The starting design is a nanobody that rests its CDR2 and CDR3 loops against a surface made mostly of strands. Its target is the N-terminal of MaoC-like dehydratase domain-containing protein from Betaproteobacteria, possibly a single domain of it. All structures here are predicted, and every change in binding is computed from them rather than measured.

Target sequence: MRERDPARVDPVRMIECAYDVPTYLDYASVVSKDPQTLGLRKLESDNPFLYEYELATPIQVFGLETRRIAMASGALLAALDDVKPQTIAERLKIEEPIRDDAFKYMAMRVVHHTLEQVSGVKETINTVISLEVSTVITHPGKVLAGCSYRVNTF

Starting nanobody: EVQLLESGGGEVQPGGSLRLSCAASGFNFKNFEQSWYRQAPGKQREWVSVIFPDGKRAYAESVKGRFTISRDNAKNTLYLQMSSLRAEDTAVYYCTSTSDYFLFDYKEERYWGQGTLVTVKP

Predicted complex (target, then binder):
């Protein structure tokens, strides 16, 4: 598909859960290996599991502007300043957080789910694409919001 | 404190039926995926069935057409209706509840019950 070409991916759409898992995986591979070809500048991060990037041009996502995105395992997220995570969760129609205390906010809503047996494959394939809102202790005052793209088998 | 408490196991003749229940507390049951697993003597634990918050469900091939998974969110209870039971269905049955989040600093929440024994007499 033309939309699977990493150079054609719109990061706003990916952050908004508009792609599928194969498209995310292809995009994530290029971001990891050669982010400058996608208009991304890698930033130093104090967190070894959070890969952060600056966009050449600001994006609009969830009613806010940012130049900062982050990649974590299975997810592409916008890094948002000057907003409470509850505000973003409300905009994303997330009814209840998974965690909401002084040290962590975490909330999600599934936007796409399939559960299928593929011909010639024994296992059942579970695909889940979700909007997520989170805070991390290494990034005080920031809200990470975007989309996860997950596959597992039974 | 999270609890998953299975009940409904017992002895049954071949071709018989049992209904297993799993009462859950201490977490947001309706938003977790719920599964049954079983372990027969001398065998590895195997997946039996799953039900998701959106109602999608799936079954291991060995139990399709004979077992039905369901849940009642008002009672925080997972069920497994077993019918046409066979000797090879003899096992300890475990309920599980699972969350799975892709953020690096959040550990997957996975809870297991203690199990309930189902014995199908030869």
């Amino acid at each position: 598909m033309r939309e699977r070409d990493p150079a054609r991916v719109d990061p706003v759409r990916m952050i908004e859960c508009a792609y599928d898992v194969p498209t995310y995986l292809d995009y994530a591979s290029v971001v990891s290996k050669d982010p400058q070809t996608l208009g991304l500048r890698k930033l130093e991060s104090d967190n070894p599991f959070l890969y952060e990037y600056e966009l050449a041009t600001p994006i609009q996502v969830f009613g806010l502007e940012t130049r900062r995105i982050a990649m974590a395992s299975g997810a592409l997220l916008a890094a948002l300043d000057d907003v409470k995570p509850q505000t973003i969760a409300e905009r994303l129609k997330i009814e209840e957080p998974i965690r909401d205390d002084a040290f962590k906010y975490m909330a999600m809503r599934v936007v796409h789910h399939t559960l299928e047996q593929v011909s010639g494959v024994k296992e059942t394939i579970n695909t889940v694409i979700s909007l997520e809102v989170s805070t991390v202790i290494t990034h005080p005052g920031k809200v990470l919001a975007g989309c996860s793209y997950r596959v597992n088998t039974f | 404190e999270v609890q998953l408490l299975e009940s409904g196991g017992g002895e049954v003749q071949p071709g018989g039926s049992l209904r297993l229940s799993c009462a859950a507390s201490g977490f947001n049951f309706k938003n977790f995926e719920q599964s049954w697993y079983r372990q027969a003597p001398g065998k590895q634990r195997e997946w039996v069935s799953v039900i998701f918050p959106d109602g999608k469900r799936a079954y291991a091939e060995s139990v399709k057409g004979r077992f039905t998974i369901s849940r009642d969110n008002a009672k925080n209870t997972l069920y497994l209706q077993m019918s046409s039971l066979r000797a090879e269905d003899t096992a300890v049955y475990y309920c599980t509840s699972t969350s799975d989040y892709f953020l690096f600093d959040y550990k997957e929440e996975r809870y297991w019950g203690q199990g309930t024994l189902v014995t199908v007499k030869p």

Numbering runs sequentially along each chain, with no antibody scheme. The binder's Trp47, Val50 and Phe52 gather around target Phe154, while Phe52 and its CDR2 neighbours cover target His113 and Leu115. CDR3 lays hydrophobic side chains across the target, and its Asp100 and Asp105 form salt bridges with target Arg150 and Lys104, respectively. Every mutation is in the binder, and each candidate is compared with the baseline, the best design so far.

What happens with Asp54 to Glu, Arg57 to Tyr, Ala58 to Gly and Leu103 to Lys? Asp54 hydrogen-bonds to target His113, Arg57 grazes target Leu115, Ala58 rests on that leucine, and Leu103 meets target Met106. Predicted affinity is lower. Glu54 keeps the hydrogen bond, but Gly58 only brushes Leu115 and Lys103 leaves Met106. Lost hydrophobic contact may be the cost, though no mutation is isolated.

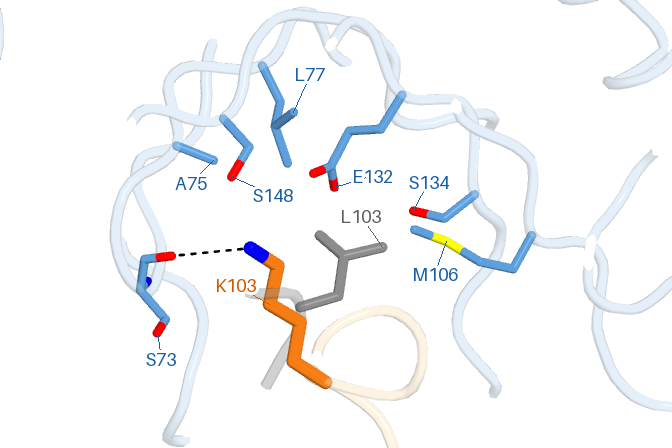
Leu103 to Lys, with the old side chain gray, the new one orange and target residues including Ser73, Met106 and Glu132 blue. Here and below, any dashes link polar atoms that lie close in one sampled model; the text goes by what most predictions agree on, which may be fewer bonds.

How do Glu33 to Asp, Ser35 to Asn and Tyr101 to Asn fare? The first two positions skim target Phe154, and Tyr101 lies against target Ile98 and Met108. Computed binding goes down sharply. Asn101 still reaches both and adds target Met106, but the binder's Asp100 loses its salt bridge. A small amide plausibly suits this greasy patch less than a ring does.

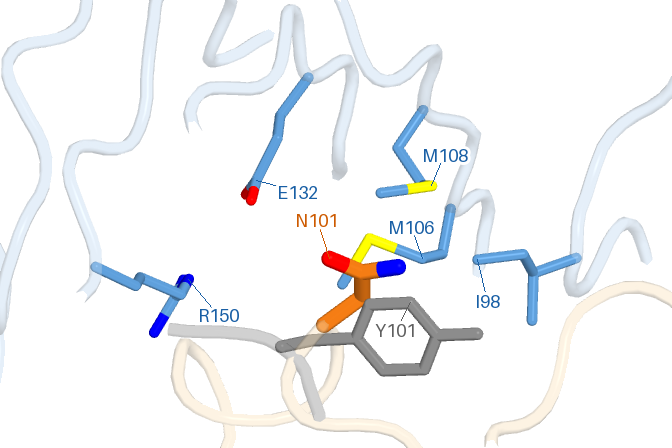
Tyr101 to Asn beside target Ile98, Met106 and Met108.

What follows from Lys56 to Thr, Tyr101 to Met and Phe104 to Lys? Lys56 touches target His113 and Leu115, Tyr101 target Ile98 and Met108, and Phe104 target Leu50, Ala72 and Val136. The set is predicted to destabilize the complex greatly. Met101 keeps its patch, but Thr56 lets go of His113 and the new lysine abandons the phenylalanine's hydrophobic partners. Either loss could contribute.

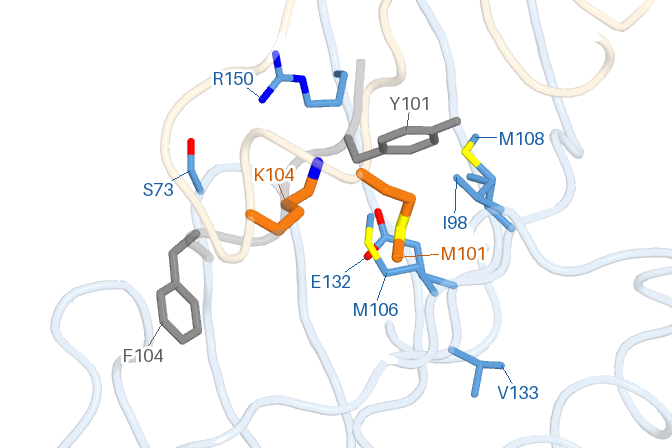
Phe104 to Lys and Tyr101 to Met, with target Ile98, Met106, Met108 and Glu132.

What does Lys56 to Val do alone, given that the lysine lies along target His113 and Leu115? This candidate is far less likely to bind, by the model. Valine touches the same residues, so the contacts do not explain the drop. Lysine's length or charge may matter.

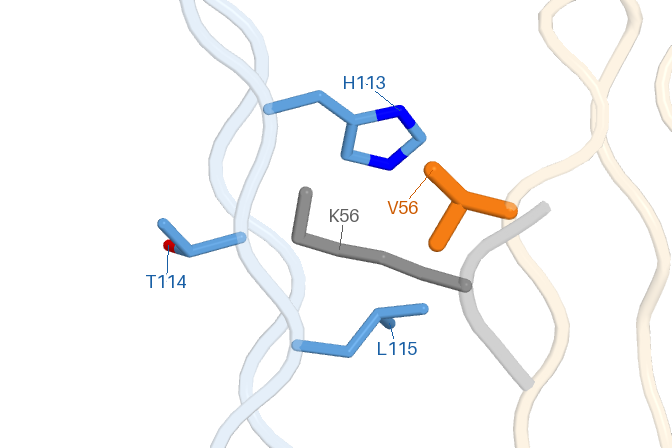
Lys56 to Val next to target His113, Thr114 and Leu115.

How does the complex respond to Asn31 to Phe, Tyr101 to Phe and Phe104 to Ala? Asn31 has no steady partner, Tyr101 meets target Ile98 and Met108, and Phe104 covers target Leu50, Ala72 and Val136. Predicted affinity is higher, and all three mutations enter the baseline. Phe31 settles on target Glu96 and Ile98, Phe101 adds target Met106, and Ala104 retains only Leu50. Wider hydrophobic coverage around Ile98 may be the benefit, but the credit cannot be divided.

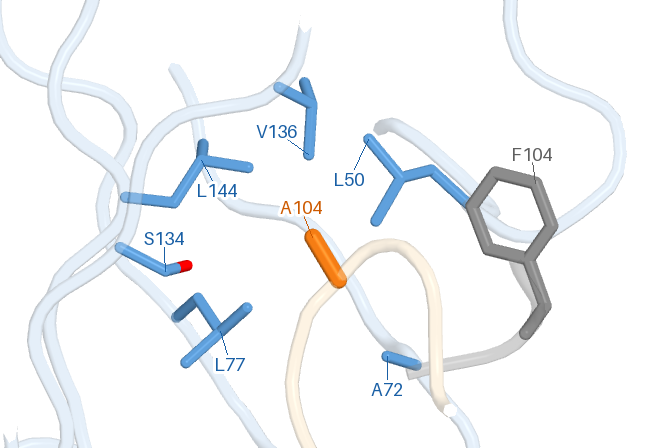
Phe104 to Ala near target Leu50, Ala72 and Val136, with the old binder laid onto the new pose.

What does Lys56 to Val do on this baseline, where the lysine leans on target His113? Computed binding goes down. Valine touches both His113 and target Leu115, so the added contact does not seem to replace whatever lysine supplies.

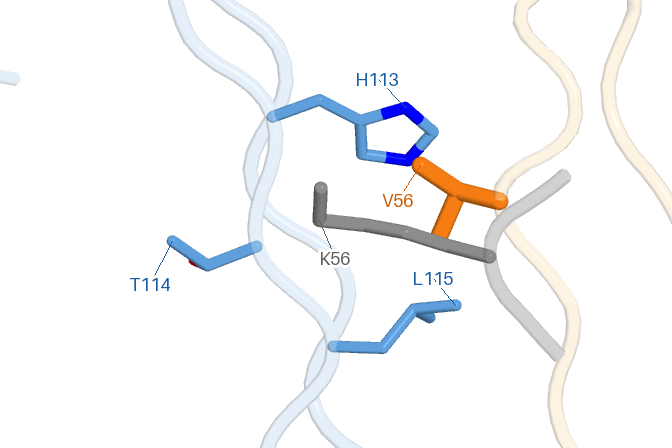
Lys56 to Val with target His113, Thr114 and Leu115.

And Asp54 to Ser, where the aspartate both presses against target His113 and hydrogen-bonds to it? The mutation is predicted to destabilize the complex. Serine keeps the hydrogen bond but loses the packing, which suggests that the larger, charged carboxylate is a better partner for the histidine.

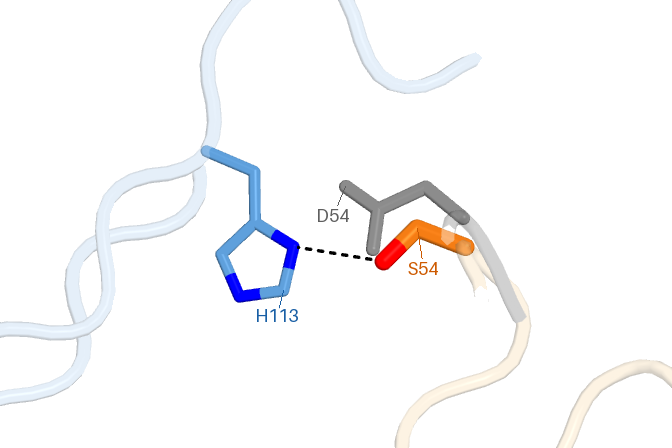
Asp54 to Ser beside target His113.

What comes of Ala58 to Asp, at a position nestled against target Leu115 and Gln117? Predicted affinity is much lower. Asp58 instead contacts target Thr124 and hydrogen-bonds to it, while the binder's Ala104 loses target Leu50. The new bond probably cannot repay the cost of putting a charge where a methyl group met a leucine.

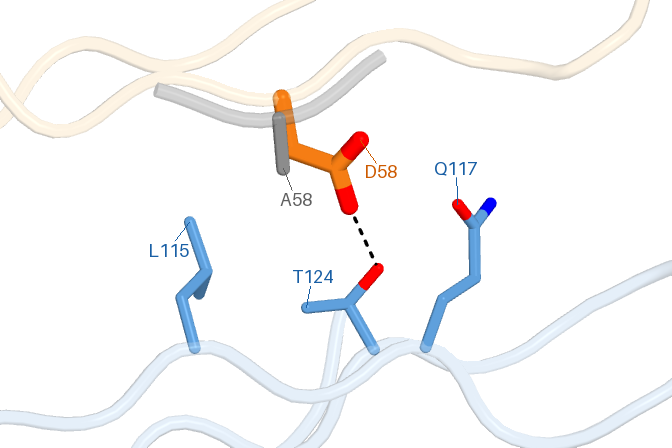
Ala58 to Asp among target Leu115, Gln117 and Thr124.

How do Phe32 to Tyr, Asp54 to Ser and Lys56 to Val behave together? Phe32 has no regular target contact, and the other two engage target His113. Computed binding falls steeply. Tyr32 finds no partner, Ser54 only grazes His113, and target Leu115 gains the binder's Val56 but loses its Ala58. Each CDR2 mutation is unfavourable alone, so their costs may be adding up.

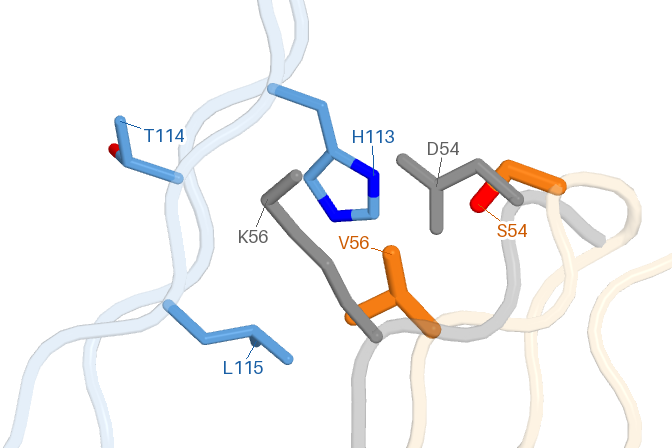
Lys56 to Val and Asp54 to Ser, with target His113, Thr114 and Leu115.

What about Glu33 to Asp, Phe52 to Val, Lys56 to Gly and Tyr106 to Met? Glu33 skims target Phe154, Phe52 spans target His113, Leu115, Asn126 and Phe154, Lys56 meets His113, and Tyr106 has no steady partner. By the model, this candidate is much less likely to bind. It cannot be placed reliably on the target, so its contacts are unknown. Removing the well-connected Phe52 ring is a plausible but unproven cause.

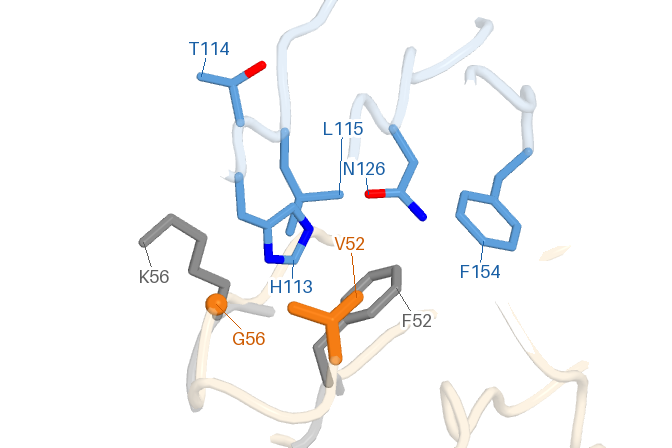
Phe52 to Val and Lys56 to Gly, with target His113, Leu115, Asn126 and Phe154.

Where do Phe31 to His, Asp54 to Ser, Lys56 to Val and Asp100 to Arg lead? Phe31 covers target Glu96 and Ile98, Asp54 and Lys56 meet target His113, and Asp100 now only brushes target Asn126, Val128 and Arg150. Predicted affinity is far lower. His31 loses Glu96 and Ser54 hardly reaches His113. Arg100 makes a backbone hydrogen bond with Arg150 but brings a like charge near it. That may hurt, though the CDR2 mutations could account for much of the loss.

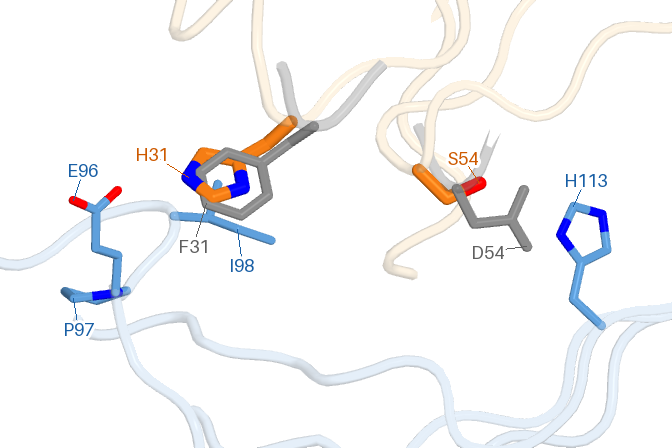
Phe31 to His and Asp54 to Ser, with target Glu96, Pro97, Ile98 and His113.

What is the effect of Leu103 to Glu, which replaces a leucine lying on target Met106? It is predicted to stabilize the complex and joins the baseline. Glu103 forms a salt bridge with target Lys104. Nearby, the binder's Asp100 gains target Val128, its Phe102 gains target Leu50, and its Ala104 makes a backbone hydrogen bond with target Asn47. Charge pairing is the likely reason, consistent with lysine finding little to hold here earlier.

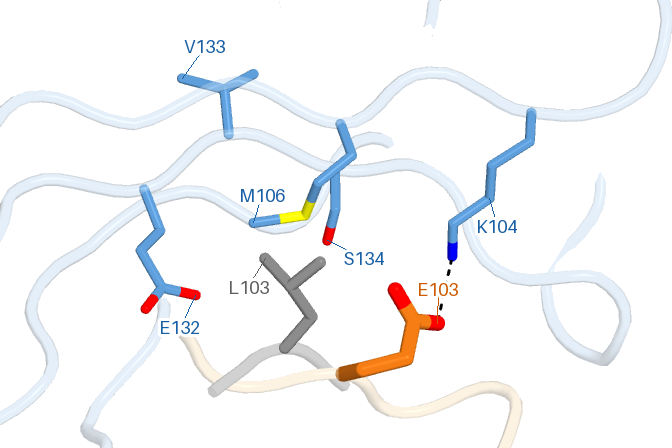
Leu103 to Glu near target Lys104, Met106 and Glu132.

With Glu103 in place, how does Lys56 to Val fare, the lysine now touching target His113 and Leu115? Computed binding goes down. Valine keeps both partners, and target Gln117 trades contact with the binder's Ala58 for a hydrogen bond with its Lys64. These changes offer no clear explanation, though a short, branched side chain may fit the loop poorly.

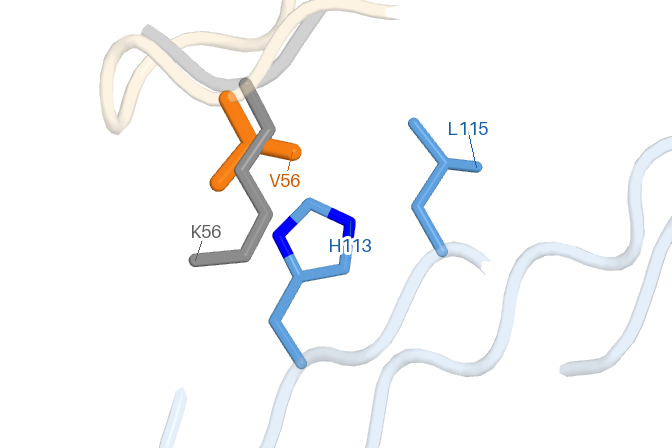
Lys56 to Val against target His113 and Leu115.

What if Lys56 to Val comes with Tyr106 to Gly and Glu109 to Tyr? Lys56 lies on target His113 and Leu115, Tyr106 grazes target Phe49, and Glu109 has no stable contact. The combination is predicted to destabilize the complex strongly. Tyr109 reaches target Met106, but the binder's Ala58 and Tyr59 both lose target Gln117. Val56 is a likely contributor, given its effect alone.

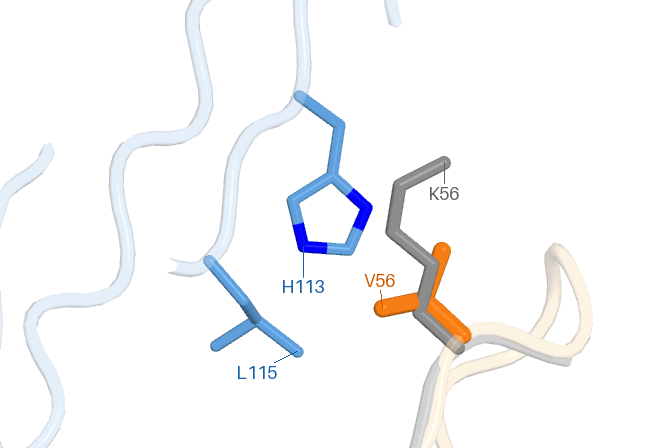
Lys56 to Val, drawn with target His113 and Leu115.

How does a candidate with Glu33 to Ile, Phe52 to Glu, Asp54 to Asn and Phe101 to Trp compare? Glu33 and Phe52 share target Phe154, Phe52 also meets target His113, Leu115 and Asn126, Asp54 bonds to His113, and Phe101 covers target Ile98, Met106 and Met108. The model finds it far less likely to bind and gives no dependable arrangement for the complex. A charge in place of Phe52 or extra bulk at binder position 101 could be responsible, but there are no contacts to check.

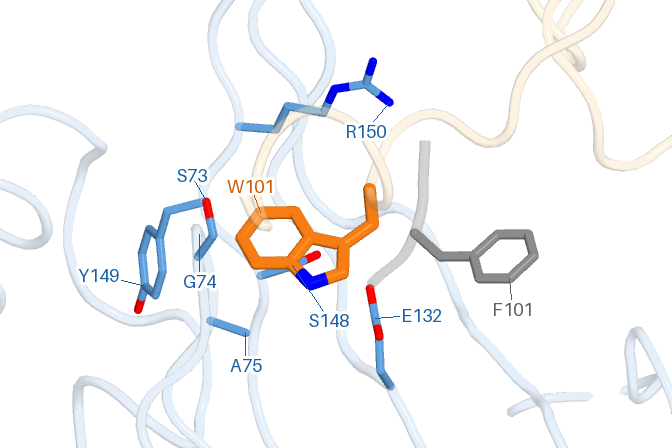
Phe101 to Trp with target Ser73, Glu132, Ser148 and Arg150, the candidate laid onto the earlier design's pose.

What results from Ser99 to Leu, Asp100 to Glu, Tyr106 to Gly and Glu109 to Tyr? Ser99 has a backbone hydrogen bond with target Arg150, Asp100 pairs with that arginine and touches target Val128, Tyr106 skims target Phe49, and Glu109 lacks a partner. Computed binding goes up, and all four mutations pass into the baseline. Leu99 meets target Ile98, Glu100 keeps the salt bridge while lying along Arg150, and Tyr109 rests on target Met106. Fuller coverage of the hydrophobic patch probably helps. Gly106 and Tyr109 also appear in the earlier Val56 combination, so they do not guarantee a gain.

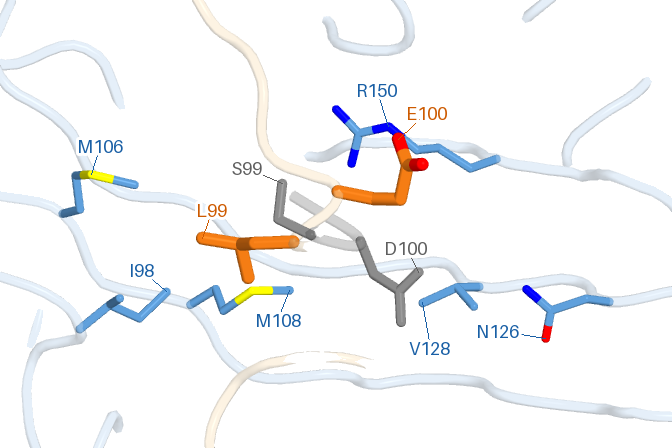
Asp100 to Glu and Ser99 to Leu, with target Ile98, Val128 and Arg150.

What does Tyr109 to Arg do, replacing the ring on target Met106? Predicted affinity is lower, so tyrosine stays. Arg109 finds no steady partner and the pose shifts. Some new contacts form, but the binder's Phe31, Leu99 and Phe101 lose target Pro97, Ile98 and Met108, respectively. The tyrosine may help seat the loop over this patch.

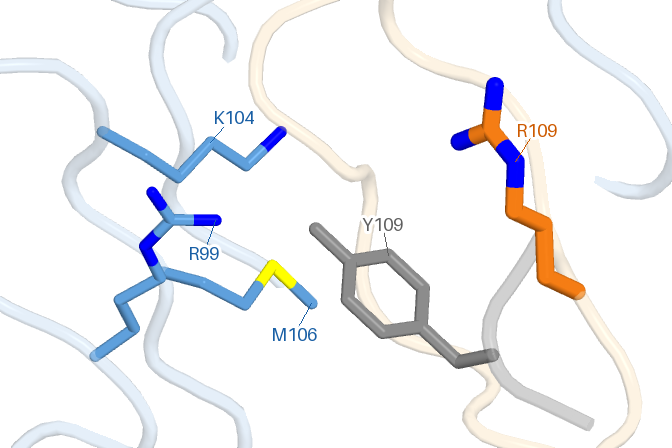
Tyr109 to Arg near target Arg99, Lys104 and Met106.

The best design overall carries Asn31 to Phe, Ser99 to Leu, Asp100 to Glu, Tyr101 to Phe, Leu103 to Glu, Phe104 to Ala, Tyr106 to Gly and Glu109 to Tyr. Its predicted affinity is far higher than that of the start, and its interface is modelled with confidence.

Final nanobody: EVQLLESGGGEVQPGGSLRLSCAASGFNFKFFEQSWYRQAPGKQREWVSVIFPDGKRAYAESVKGRFTISRDNAKNTLYLQMSSLRAEDTAVYYCTSTLEFFEADGKEYRYWGQGTLVTVKP

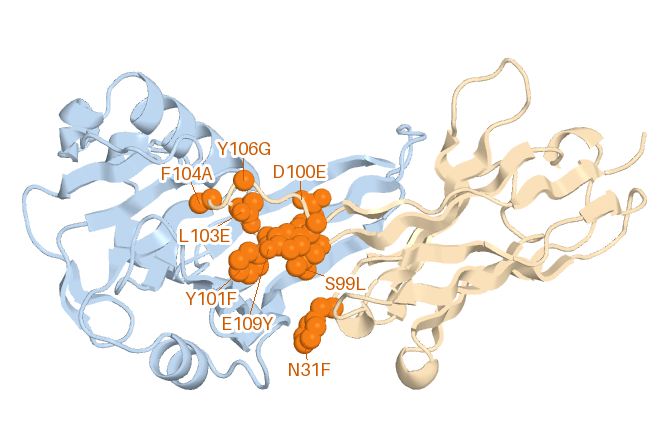
The whole final complex, with the target pale blue, the binder pale orange and side chains that differ from the start as orange spheres.

The predictions favor a binder that covers target Ile98, Met106 and Met108 with aromatic and aliphatic side chains, here Phe31, Leu99, Phe101 and Tyr109. Beside them, the binder's Phe102 fills a site lined by target Ala72, Leu77 and Leu144, and a small Ala104 suffices against target Leu50 and Val136. Acidic CDR3 residues suit the nearby positive charges: Glu100 pairs with target Arg150 and Asp105 with target Lys104. Glutamate is also favored over leucine at binder position 103, although its salt bridge is not among the final contacts.

Around target His113, Leu115 and Phe154, the predictions favor keeping the binder's original residues: hydrophobic Trp47, Val50 and Phe52, hydrogen-bonding Asp54, long Lys56 and small, nonpolar Ala58. The clearest things to avoid, each tested alone, are serine at binder position 54, valine at 56, aspartate at 58 and arginine at 109. Removing the ring at 52 or 101 also looks unfavourable, though that evidence comes only from combined mutations.